Client: The target is a bacterial DUF192 domain-containing protein.

Target sequence: MYPPAVPPTVRLVNQRTGETVAARVSVADSFWSRFRGLMFRRPLEPGEGLWIQPCSSIHMLGMRFAIDAIFLDHDGRVLKVARGVRPWLGLAAARGARSVVELPAGSAAAIQPGNRLEAVPVP

Starting binder: SPDERLLRRIARGLRRVARKTGSRRLAQALNILALLIEFAVDEGNLEAAAVYAGVALYVLERGADHSDPEVRRLMRDAREAVRIGEAMR

Consultant: All structures and outcomes here are computer predictions, with nothing measured in a lab.

Client: The first candidate makes the binder replacements E43Q and Y58I. In helix 2, E43 forms a salt bridge with target R95 and hydrogen-bonds to target G96's backbone. In helix 3, Y58 rests against target F40.

Consultant: The pair is predicted to weaken binding. No reliable bound arrangement emerges, and neither replacement can be blamed alone.

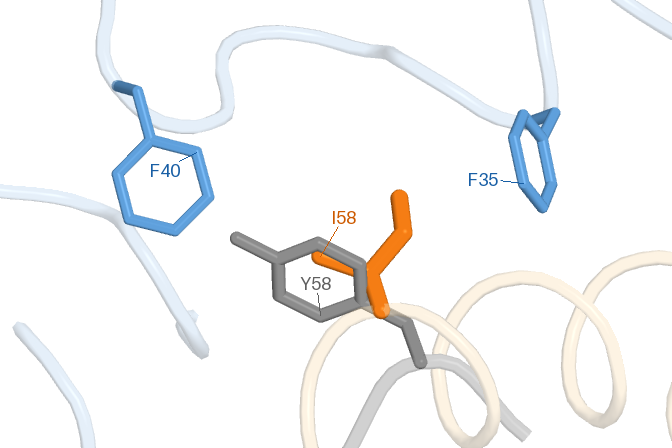
Y58I beside target F35 and F40, with the old side chain gray, the new one orange and target residues blue. These views use one predicted model apiece and draw its polar contacts as dashes; the text follows the consensus of the predictions, so the two can differ.

Client: What about E86P? In helix 4, E86 touches target F31 and W32, hydrogen-bonding to the latter.

Consultant: It is expected to reduce affinity. Its placement is uncertain, but proline cannot supply that side-chain hydrogen bond and may distort the helix.

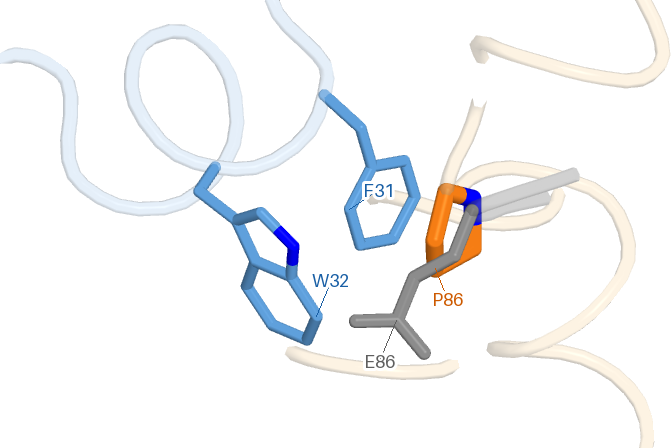
E86P beside target F31 and W32.

Client: And E47S? In helix 3, E47 forms a salt bridge with target R34.

Consultant: This candidate is predicted to bind far better and becomes the parent, the design later replacements build on. Serine hydrogen-bonds to R34, suggesting that a compact polar group fits better than a longer, charged one.

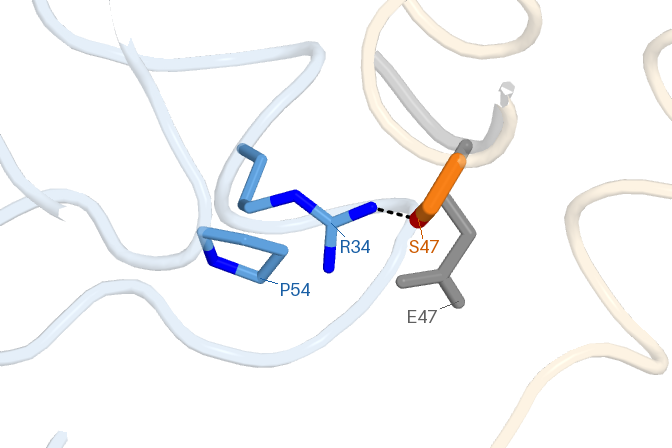
E47S near target R34 and P54.

Client: Next is N45M, in a loop where the asparagine touches target P54.

Consultant: It is predicted to diminish binding sharply. Without a dependable model of the complex, contacts cannot explain why.

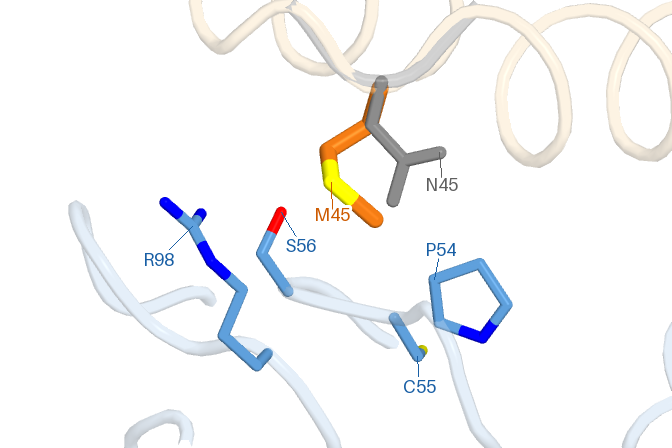
N45M laid onto the parent's pose, near target P54, C55, S56 and R98.

Client: How about L33W with V82M? L33 in helix 2 contacts target L61, and V82 in helix 4 contacts target F31 and W32.

Consultant: Together they are expected to reduce affinity greatly. The binder's position is unresolved, though either larger side chain might crowd its hydrophobic patch.

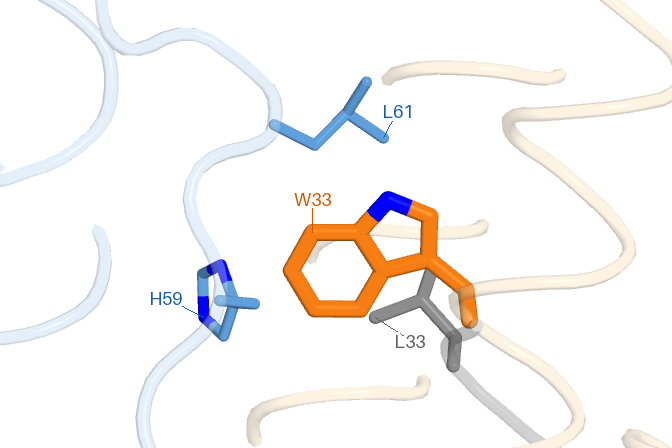
L33W beside target H59 and L61.

Client: What does S47W do to the serine site, where the parent hydrogen-bonds to target R34?

Consultant: It is predicted to weaken binding severely, so serine stays. No trustworthy arrangement appears; tryptophan may be too bulky here.

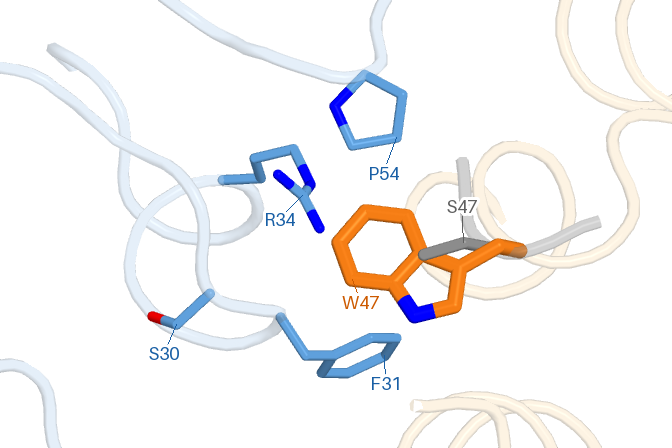
S47W among target S30, F31, R34 and P54.

Client: And Y52K, in helix 3? The tyrosine hydrogen-bonds to target S57, including its backbone, and lies against target H59.

Consultant: This is predicted to strengthen binding and joins the parent. Lysine still hydrogen-bonds to S57 and touches H59. Binder F39 gains target A94, while binder I32 and L36 lose target L61 and L91, respectively. A flexible side chain may let the helices settle differently.

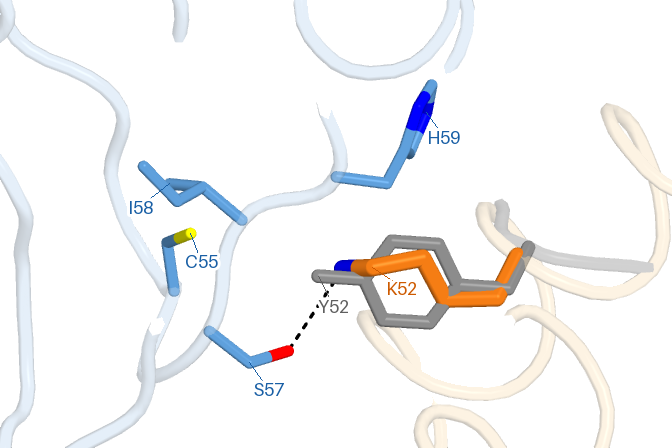
Y52K near target S57, I58 and H59.

Client: Suppose R25L accompanies E43Q. In helix 2, R25 leans on target W88, while E43 engages target R95 and G96.

Consultant: That candidate is predicted to bind worse. Leucine finds no lasting contact. Glutamine keeps the R95 packing and G96 backbone bond but loses the salt bridge. Either loss could matter.

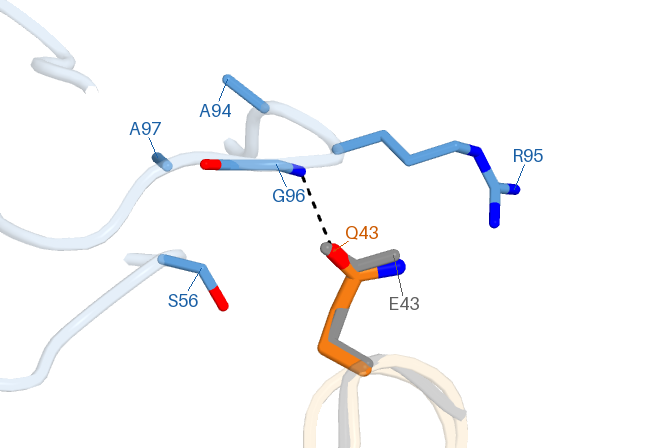
E43Q near target R95 and G96.

Client: What about E43Y alone, replacing that same partner of target R95 and G96?

Consultant: It is expected to reduce affinity substantially. Tyrosine touches and hydrogen-bonds to R95, but the salt bridge and G96 bond disappear, and binder F39 loses target A94 and R95. The ring probably disturbs neighboring packing besides removing the charge.

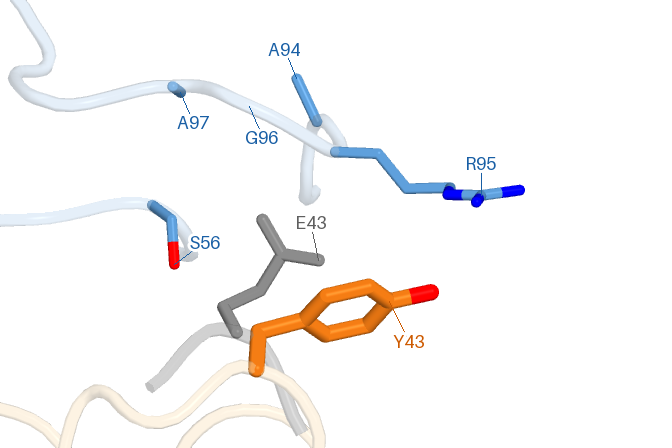
E43Y beside target A94, R95 and G96.

Client: Next comes V51F. This helix 3 valine nestles against target F31, R34 and F35.

Consultant: The candidate is predicted to bind much worse. Its placement is unclear, but the ring plausibly overfills the space valine occupies.

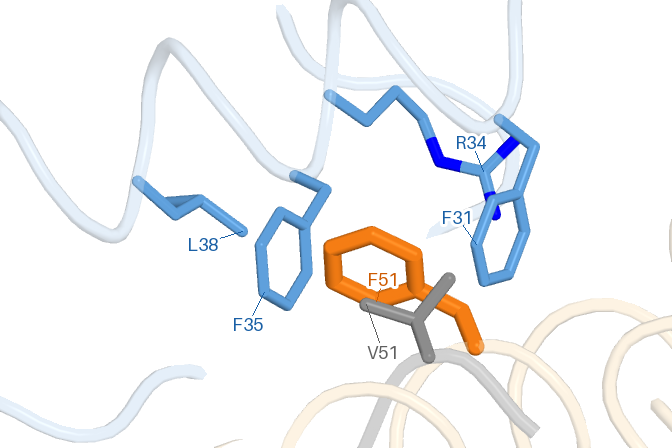
V51F among target F31, R34, F35 and L38.

Client: And F39M? In helix 2, F39 spans target S56, S57, A93, A94 and R95.

Consultant: It is predicted to diminish binding greatly. Methionine only grazes A93. Binder E43 gains a hydrogen bond to target S56 but loses its packing against target R95 and its bond to target G96. The broad ring seems to organize this patch.

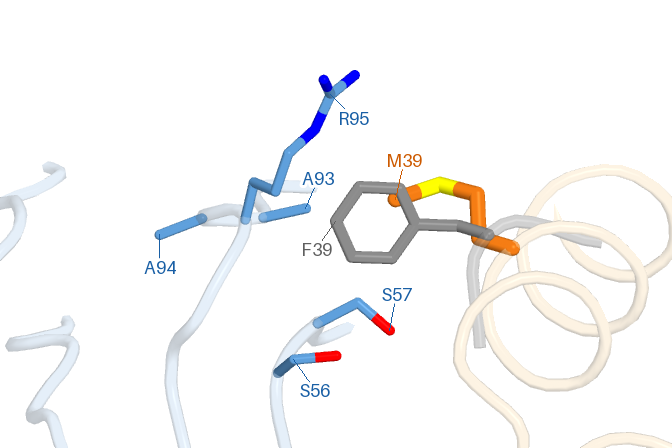
F39M near target S56, S57, A93, A94 and R95.

Client: How does G54I fare? That helix 3 glycine just brushes target F35.

Consultant: It is predicted to weaken binding. Isoleucine reaches target F31 and F35, and binder V55 gains target H59. However, binder V82 loses F31, and binder E86 stops packing against target F31 and W32. The added bulk may push helix 4 away.

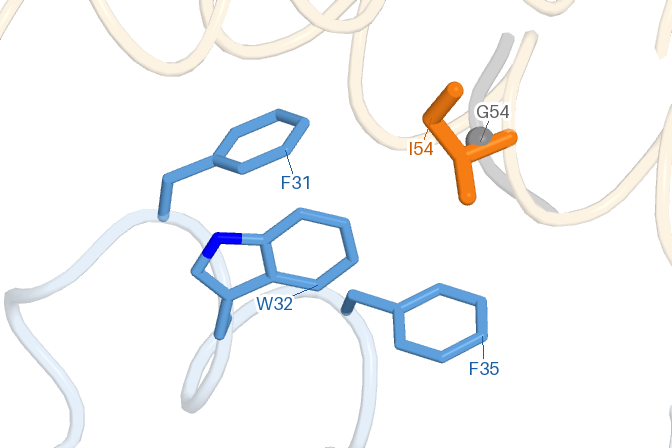
G54I beside target F31, W32 and F35.

Client: What if F39S replaces the ring covering target S56, S57 and A93 through R95?

Consultant: That is expected to reduce affinity sharply. Serine makes no stable contact, and target L91 touches binder L36 instead of I32. As with methionine, losing the aromatic surface is the likely cost.

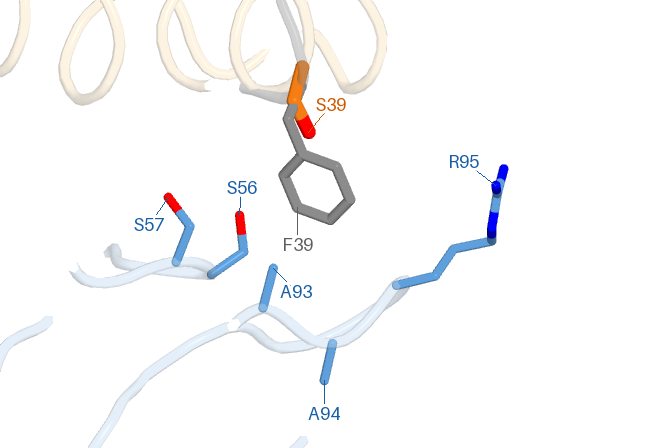
F39S near target S56, S57, A93, A94 and R95.

Client: And S47Y, again replacing the serine bonded to target R34?

Consultant: This candidate is predicted to bind worse. Tyrosine touches target F31, R34 and P54, hydrogen-bonding to R34 and the F31 backbone. Those richer contacts don't explain the result, though glutamate, tryptophan and tyrosine all trailing serine suggests that small size matters.

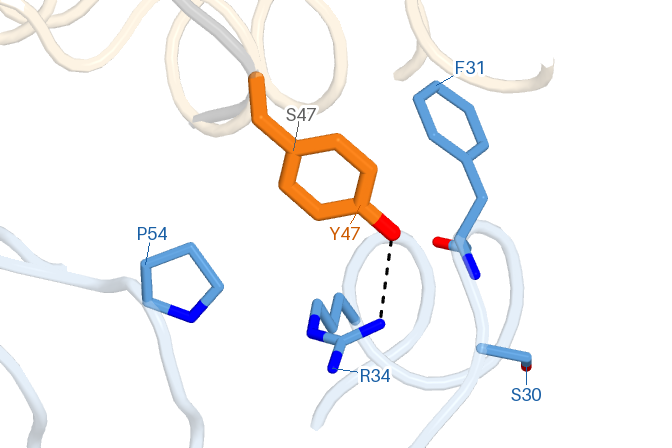
S47Y among target F31, R34 and P54.

Client: What about V51L, where valine meets target F31, R34 and F35?

Consultant: It is predicted to weaken binding greatly. Leucine keeps the same partners, so the cause may be shape, with the shorter valine fitting more snugly.

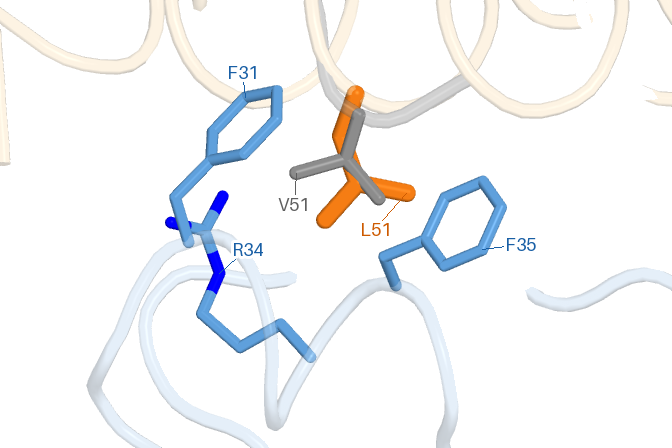
V51L beside target F31, R34 and F35.

Client: And V51W, against that same patch?

Consultant: It too is predicted to bind far worse. Tryptophan retains those partners, while target H59 trades binder K52 for V55. Every larger residue tried here fares poorly, pointing to limited room.

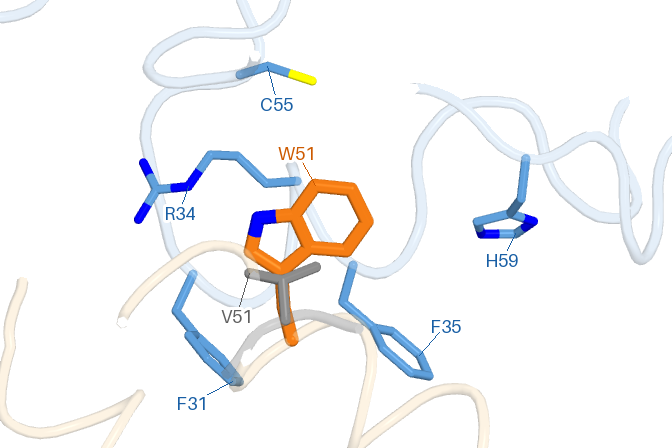
V51W among target F31, R34, F35 and H59.

Client: Now N45M with R89D. Binder loop residue N45 skims target P54 and C55, while R89, at the binder's end, lightly touches target D29 and R34.

Consultant: The pair is predicted to boost binding, and both enter the parent. Methionine lies against target P54, C55, S56 and R98. Aspartate touches target S30 and F31, hydrogen-bonds to the F31 backbone and forms a salt bridge with R34, possibly relieving charge repulsion. N45M alone fares badly in the earlier Y52 parent, so its effect apparently depends on context, and neither replacement earns separate credit.

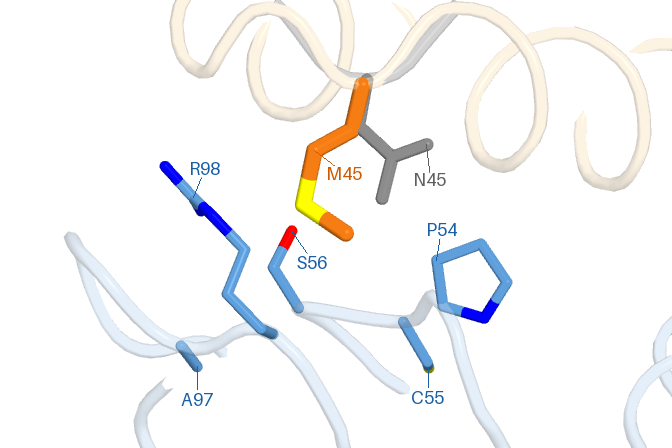
N45M beside target P54, C55, S56 and R98.

Client: What does D89M do, given that aspartate's contacts with target S30, F31 and R34?

Consultant: It is predicted to leave binding about the same, and the parent keeps D89. Methionine only brushes those residues and target D29, so the aspartate's polar bonds appear dispensable.

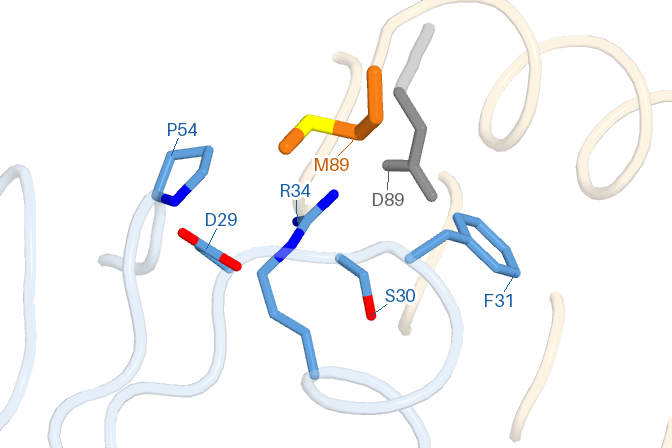
D89M near target D29, S30, F31 and R34.

Client: And L36R? This helix 2 leucine sits against target H59.

Consultant: It is expected to reduce affinity severely. Arginine instead touches target S57 and hydrogen-bonds to target A92's backbone. That probably cannot repay losing the H59 packing and partly burying a charge.

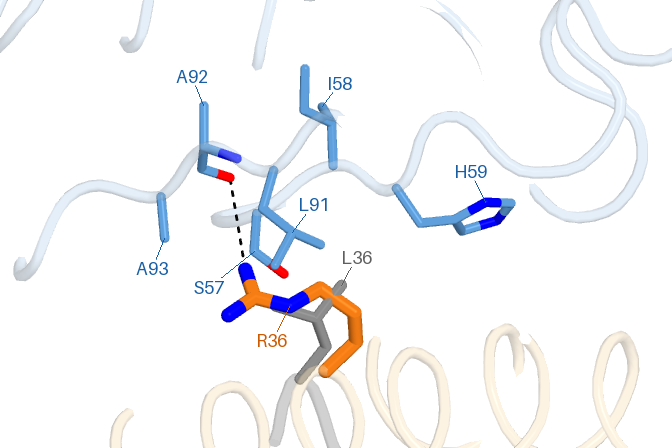
L36R among target S57, H59 and A92.

Client: Which design comes out best overall?

Consultant: The one carrying N45M, E47S, Y52K and R89D. It is predicted to bind far better than the start, with a confidently modelled interface.

Final binder: SPDERLLRRIARGLRRVARKTGSRRLAQALNILALLIEFAVDEGMLSAAAVKAGVALYVLERGADHSDPEVRRLMRDAREAVRIGEAMD

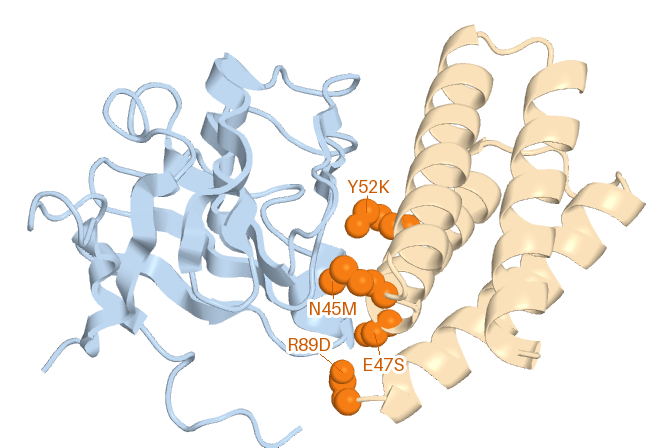
The final complex, with the target pale blue, the binder pale orange and side chains differing from the start as orange spheres.

Client: So what does this target want from a binder?

Consultant: The predictions favor closely fitted hydrophobic contacts: aromatic F39 across target S56, S57 and A93 through R95, nonpolar L36 against target H59, and compact V51 against target F31, R34 and F35.

Around these, they favor acidic E43 by target R95 and G96, small polar S47 at target R34, and flexible K52 at target S57 and H59. Binder V82 and E86 cover target F31 and W32, with glycine at binder position 54 apparently leaving them room. Binder M45 is supported only in combination, with aspartate or methionine at 89.

The predictions argue against enlarging binder positions 47, 51 or 54, removing the ring at 39, or placing tyrosine at 43, arginine at 36 or proline at 86. Fit appears to matter more than extra contacts.